Scientist: The target is an HK97 gp10 family phage protein from Rhodospirillales: MSTLTKLKLANASRKPVEETPEERMRNRMVVHLTEQLEMATALTEGRPYKATRTVREKGEGGTTVTVEREKRLRPWYWHDLTGKWFIELRYANTVLALGKDQNAIEIGTKDKLVPTIQTAIDAVKAGELDAAMKAALAARKKPGKSA

The starting minibinder is: GREEYLFLVYLFYMELEEEYKEGYGPGSFDPKEAEEEVRRELRRYLSEEEAERVLREYLKVAEEFSRNLREFFRRLKEEQ

Backbone model:
Amino acid sequence: MSTLTKLKLANASRKPVEETPEERMRNRMVVHLTEQLEMATALTEGRPYKATRTVREKGEGGTTVTVEREKRLRPWYWHDLTGKWFIELRYANTVLALGKDQNAIEIGTKDKLVPTIQTAIDAVKAGELDAAMKAALAARKKPGKSA
Amino acid sequence: GREEYLFLVYLFYMELEEEYKEGYGPGSFDPKEAEEEVRRELRRYLSEEEAERVLREYLKVAEEFSRNLREFFRRLKEEQ
């Protein structure tokens, strides 16, 4: 019994990890950037890319079934007439302001496309884009009734 | 705080709206199901009673909250 008196005893429990709002924003952005990464990888490898998602739908008799649906995914990247590549980063369907008058990343050659997207993912995970994502939310069109 | 939870509800709705817009009219998705999904997500953080209160509060102020996001973020910075 005397040996335990040297220790700090506590009543503690392991808590499931719940996301803070900032963590949720980052995780969501990483999901979208990962989709861009996969699509860009297919492009640079010369193969087609199809995105899918799992959807819950009402089946016969009101039962819920899980189906795969094709997802339209638009590139955030493009190239100009000289062949130089660029990418816009987007959150909440709004282009991120990466600095004063800086709305895009200049990638350069096509072989830098995939590495540039990976760098953006790392920056999001490190919290470097939090302020830009919050600004994008503030500039977003207000949610409302669907048109 | 409470404002943090209002922000979470805003994010839950925004995410659901984005999923709905991203490539289909999925046919089976509707506003009542969105509200139930938001309620379920919110219960990961709060009791059922508190989640319902937060959701009802959000629905009363949703448009105002969205318009005032810049002010909301400014207040959060000052509290840090």

Every structure and binding effect here is predicted, not measured.

Following E4F/E22P, how does predicted binding compare with the start?

Colleague: It is far worse. The binder's Glu4 rests on the target's Pro21, and its Glu22 pairs with the target's Lys71. The mutant has no reliable pose. Proline removes that charge and may distort the first helix, though Phe4 could also contribute.

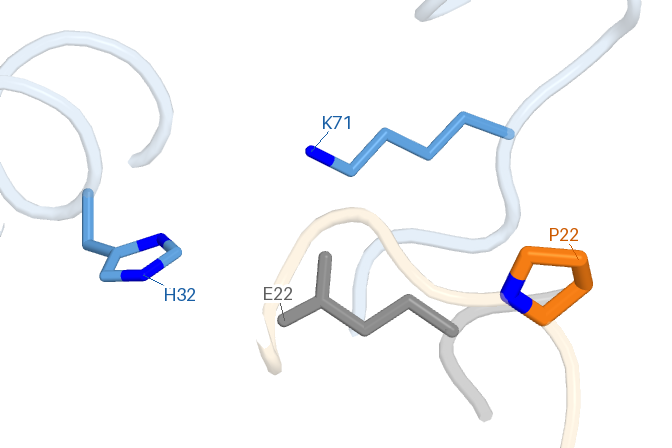
E22P on the earlier pose near target His32 and Lys71, with old side chains gray, new ones orange and target residues blue. In every panel, a dashed line is a polar contact in that particular model; the text follows the consensus of the predictions, so the two can differ.

Scientist: Does F12Y/E18P/R44I do anything to modelled binding?

Colleague: Yes, it weakens it greatly, leaving the placement uncertain. Binder Phe12 lies against target Arg24, and binder Arg44 pairs with target Glu18, which isoleucine cannot do. The binder's own Glu18 makes little contact, but proline there probably disrupts the helix.

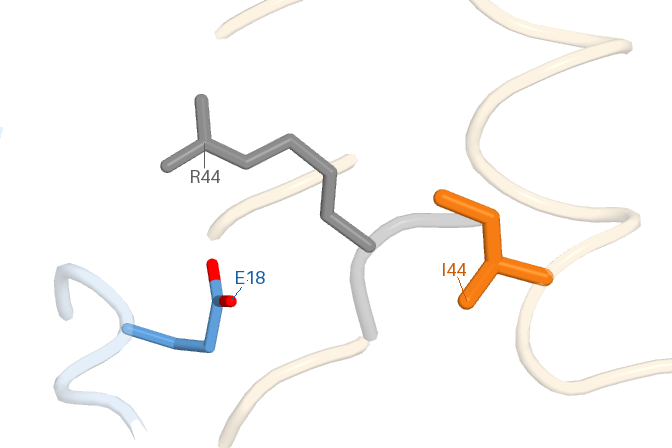
R44I on the earlier pose, beside target Glu18.

Scientist: Does L11G/L69F show enhanced predicted affinity?

Colleague: No, it is sharply diminished, with no dependable pose. Binder Leu11 covers target Pro21 and Met25, while binder Leu69 meets target Leu137 and Ala138. Glycine likely leaves a hydrophobic gap, and phenylalanine may crowd its neighbors.

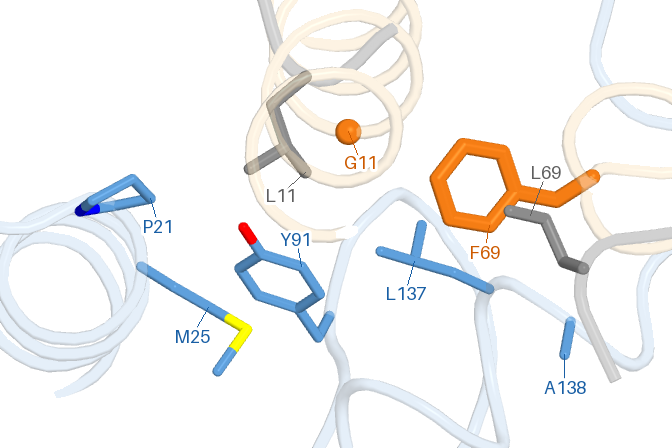
L11G/L69F with target Pro21, Met25, Tyr91, Leu137 and Ala138.

Scientist: Is M14K/G23N a predicted gain or loss?

Colleague: Seemingly a large loss, without a settled pose. Binder Met14 sits against target Tyr91, Ala92 and Arg140, and lysine would bring positive charge toward that arginine. Binder Gly23 has no lasting contact, so its part is unclear.

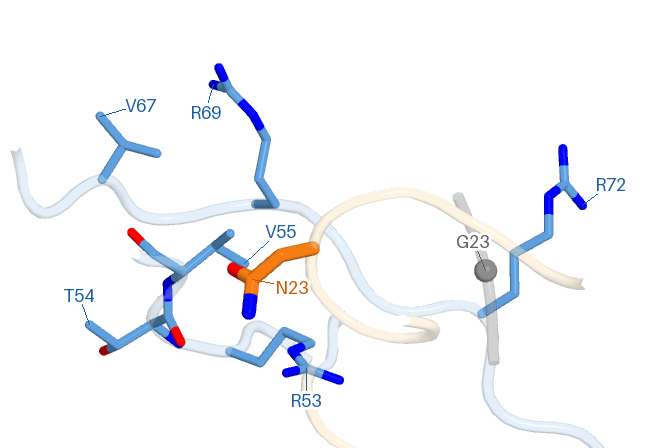
G23N on the earlier pose, near target Arg53, Thr54 and Val55.

Scientist: Is E4Q/Y10L/E15Y predicted to be better, worse or the same?

Colleague: Much worse, with no clear placement, so the start remains the best design so far. Leucine cannot keep binder Tyr10's hydrogen bond to target Arg140, nor tyrosine binder Glu15's salt bridge to target Arg24. Either may matter more than the mild edit beside target Pro21.

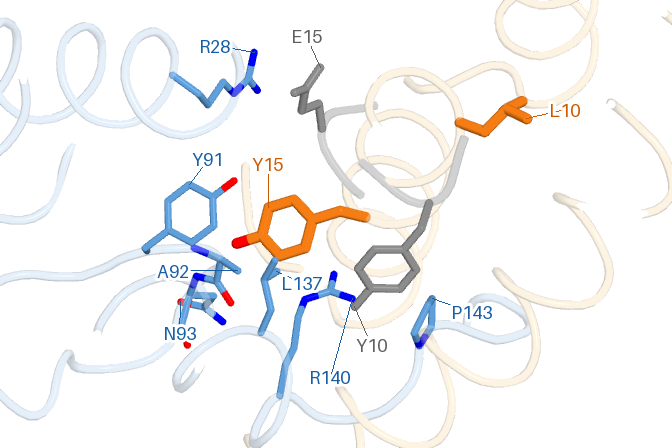
E15Y and Y10L on the earlier pose, near target Arg28, Tyr91 and Arg140.

Scientist: Following M14D/P26R/E37Y, how does predicted binding compare?

Colleague: It is better, and all three edits carry forward. Binder Asp14 gives up methionine's contact with target Tyr91 but forms a salt bridge with Arg28 and touches Ala92, Leu137 and Lys141. Binder Tyr37 gains a hydrogen bond to target Arg24, while position 26 stays out of contact.

The pose also shifts. Binder Phe7 reaches target Lys134 and binder Tyr10 reaches Ala138 and Lys141, while binder Glu19 loses target Arg28 and binder Glu4 leaves Pro21. An acid plausibly suits this basic patch, but the credit cannot be divided.

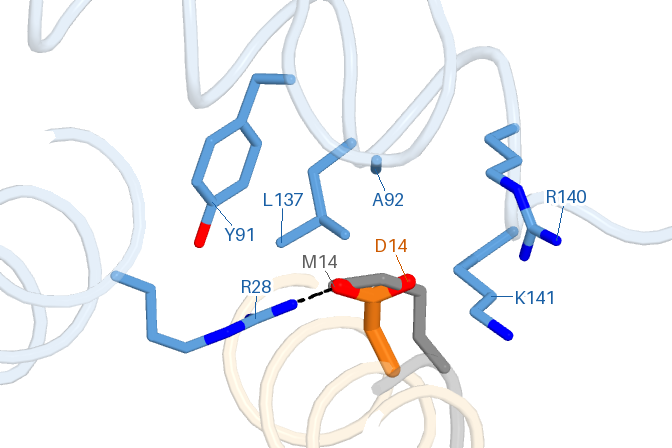
M14D with target Arg28, Tyr91, Ala92, Leu137, Arg140 and Lys141.

Scientist: Does E18K/E22Q do anything to modelled binding?

Colleague: Yes, it weakens it severely, and no convincing pose emerges. Binder Glu18 now pairs with target Arg28 and hydrogen-bonds to His32, while binder Glu22 pairs with target Lys71. Reversing one charge and neutralizing the other probably undoes both salt bridges.

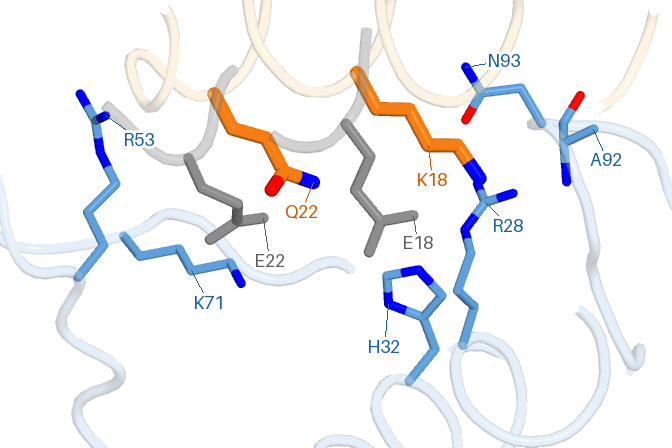
E22Q and E18K with target Arg28, His32, Arg53 and Lys71.

Scientist: Does Y13K/Y45M/F65H show enhanced predicted affinity over the best design so far?

Colleague: No, it is greatly diminished, and the pose is unresolved. Binder Tyr45 hydrogen-bonds to the backbone of target Glu19 and lies on Thr20 and Pro21; methionine lacks its hydroxyl and ring. Binder Tyr13 and Phe65 only graze the target, though they might support the binder's fold.

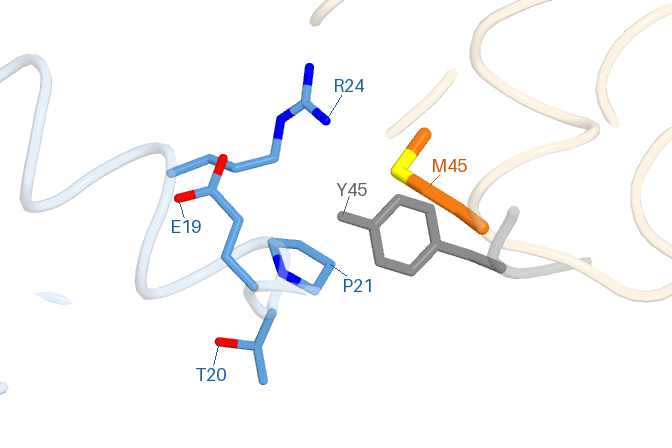
Y45M on the earlier pose, with target Glu19, Thr20, Pro21 and Arg24.

Scientist: Is E4Y/V61L a predicted gain or loss?

Colleague: Seemingly a gain, and this mutant becomes the best design so far. Binder Glu4 has drifted out of contact, whereas Tyr4 lies against target Glu22 and hydrogen-bonds to it. Replacing an acid near another acid with a hydrogen-bond donor plausibly helps. Binder Leu61 touches target Pro143 as valine does, and may contribute too.

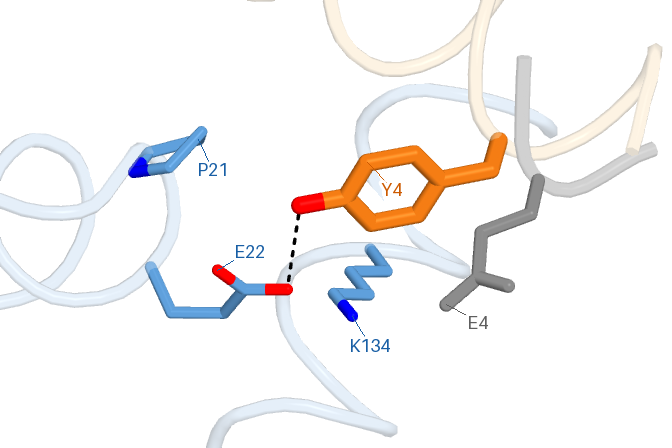
E4Y with target Pro21, Glu22 and Lys134.

Scientist: Is D14M/R26P/L61G predicted to be better, worse or the same?

Colleague: Far worse, with a shifted pose. Binder Asp14 bridges target Arg28 and Arg140 in the best design so far. Methionine adds packing with target Tyr91 and Pro143 but forfeits both salt bridges. Binder Gly61 loses leucine's contact with Pro143 and may loosen the third helix. Position 26 makes no lasting contact either way.

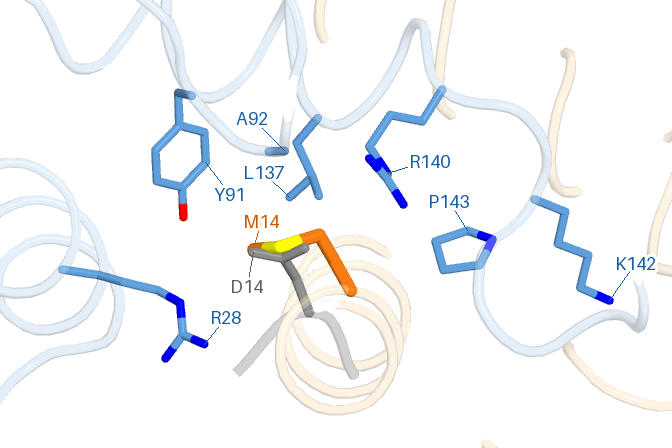
D14M with target Arg28, Tyr91, Arg140 and Pro143.

Scientist: Following F7L/D14E/A62K, how does predicted binding compare with the best design so far?

Colleague: It is much worse, with no trustworthy pose. Binder Phe7 spans target Pro21, Met25, Lys134 and Leu137, an area leucine may not fill. Binder Glu14 keeps the charge but may be too long for aspartate's site. Binder Ala62 only brushes target Pro143.

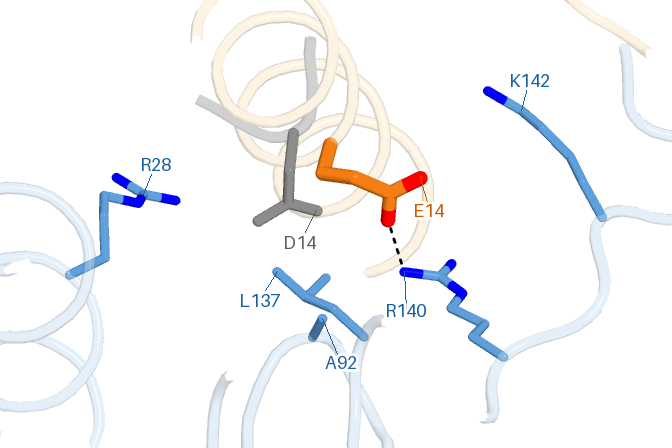
D14E with target Arg28, Ala92, Leu137 and Arg140.

Scientist: Does D14M/E41Q/L61V do anything to modelled binding?

Colleague: Yes, it weakens it. Binder Met14 again trades the arginine salt bridges for packing around target Tyr91. Binder Gln41 loses glutamate's salt bridge to target Arg24, and Val61 slips off target Pro143. The pose moves, making some contacts and breaking others. The lost charge pairs seem a likely cost.

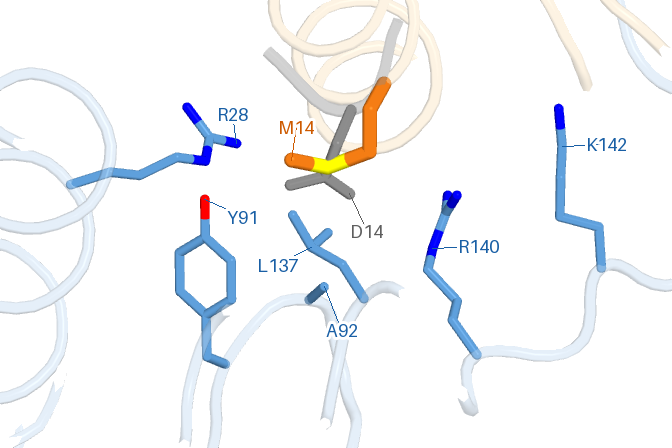
D14M with target Arg28, Tyr91, Ala92 and Arg140.

Scientist: Does G23D/Y37L/A62M show enhanced predicted affinity?

Colleague: No, it falls steeply, and the placement is uncertain. Binder Gly23, Tyr37 and Ala62 only skim target Val55, Arg24 and Pro143, respectively, so contacts explain little. Perhaps position 23, at the helix's end, needs glycine's flexibility or small size.

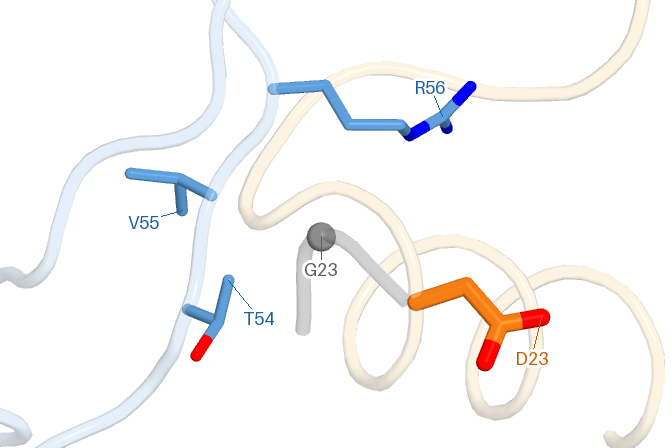
G23D on the earlier pose, near target Thr54, Val55 and Arg56.

Scientist: Is D14E/E18N/R26H a predicted gain or loss?

Colleague: Seemingly a heavy loss, without a reliable pose. Binder Asp14 and Glu18 both pair with target Arg28, so lengthening one and neutralizing the other may dismantle that cluster. Binder Arg26 has no lasting contact to lose.

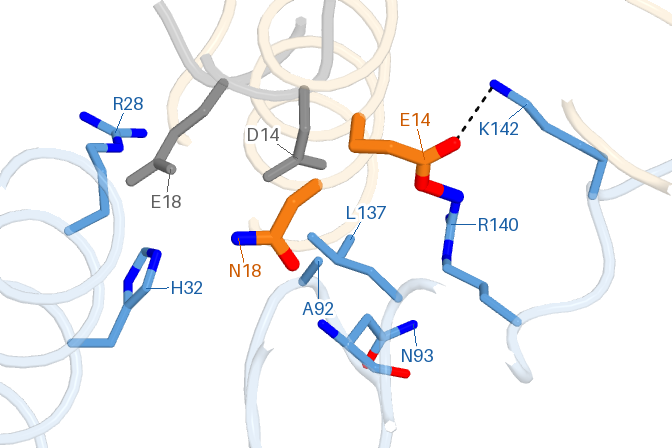
D14E and E18N with target Arg28, His32 and Arg140.

Scientist: Is F12Y/G23E/F65E predicted to be better, worse or the same?

Colleague: Far worse, with no settled placement. Binder Phe12 rests on target Arg24 and binder Phe65 on target Gly144, and both become more polar. Binder Gly23, beside target Val55, again gains a side chain, which may not fit whatever its charge.

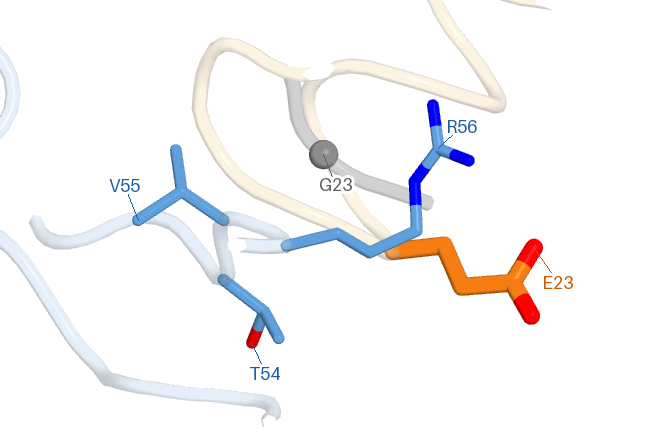
G23E on the earlier pose, near target Thr54, Val55 and Arg56.

Scientist: Following G25E/S28G/K77E, how does predicted binding compare?

Colleague: It is better, and all three edits are kept. Binder Gly25 has no lasting contact, but Glu25 forms salt bridges with target Arg53 and Arg69 and lies against Val55, despite the nearby acid Glu57. Binder Gly23 gains a backbone hydrogen bond with target Arg56, Tyr24 settles against that arginine, and Tyr4 reaches target Pro21. Binder positions 28 and 77 stay out of contact, so Glu25 is the likeliest cause, though it is never tried alone.

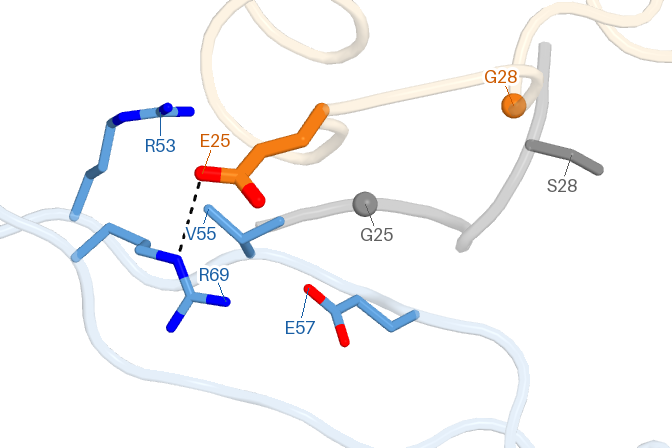
G25E/S28G, with the old binder laid onto the new pose, near target Arg53, Val55, Glu57 and Arg69.

Scientist: Which design is best overall?

Colleague: That last mutant, combining M14D/P26R/E37Y, E4Y/V61L and G25E/S28G/K77E. It is predicted to bind far better than the start, with a confidently modelled interface: GREYYLFLVYLFYDELEEEYKEGYERGGFDPKEAEEYVRRELRRYLSEEEAERVLREYLKLAEEFSRNLREFFRRLEEEQ

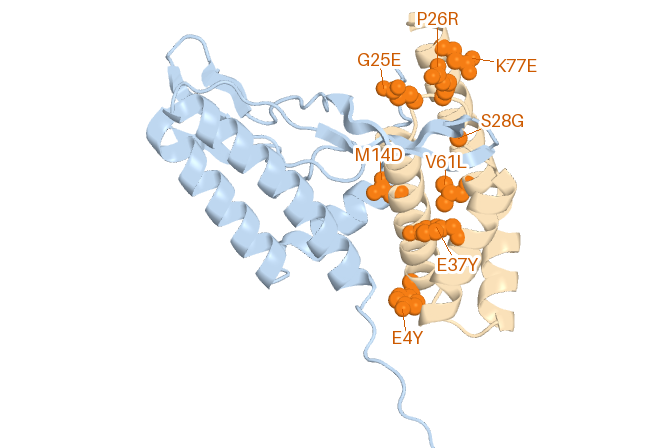
The final complex, target pale blue and binder pale orange, with side chains that differ from the start as orange spheres.

Scientist: What does this target want from a binder?

Colleague: The predictions favor a hydrophobic patch flanked by well-placed acids. Binder Phe7, Leu8 and Leu11 together cover target Pro21, Met25 and Leu137, supported by tyrosines at binder positions 4, 10 and 45 and by Phe12 against target Arg24.

Binder Asp14 and Glu18 pair with target Arg28, Glu15 and Glu41 with Arg24, Glu17 with Arg140, Glu19 with Arg56, and Glu22 with Lys71. The binder's loop extends this with Glu25 against target Arg53 and Arg69. One pair runs the other way: binder Arg44 with target Glu18.

The predictions argue against neutralizing or reversing these charges, shrinking the hydrophobic side chains, or putting proline in the first helix. They also favor aspartate over glutamate at binder position 14, and glycine at 23. Since every mutant combines edits, these preferences for individual positions remain inferences.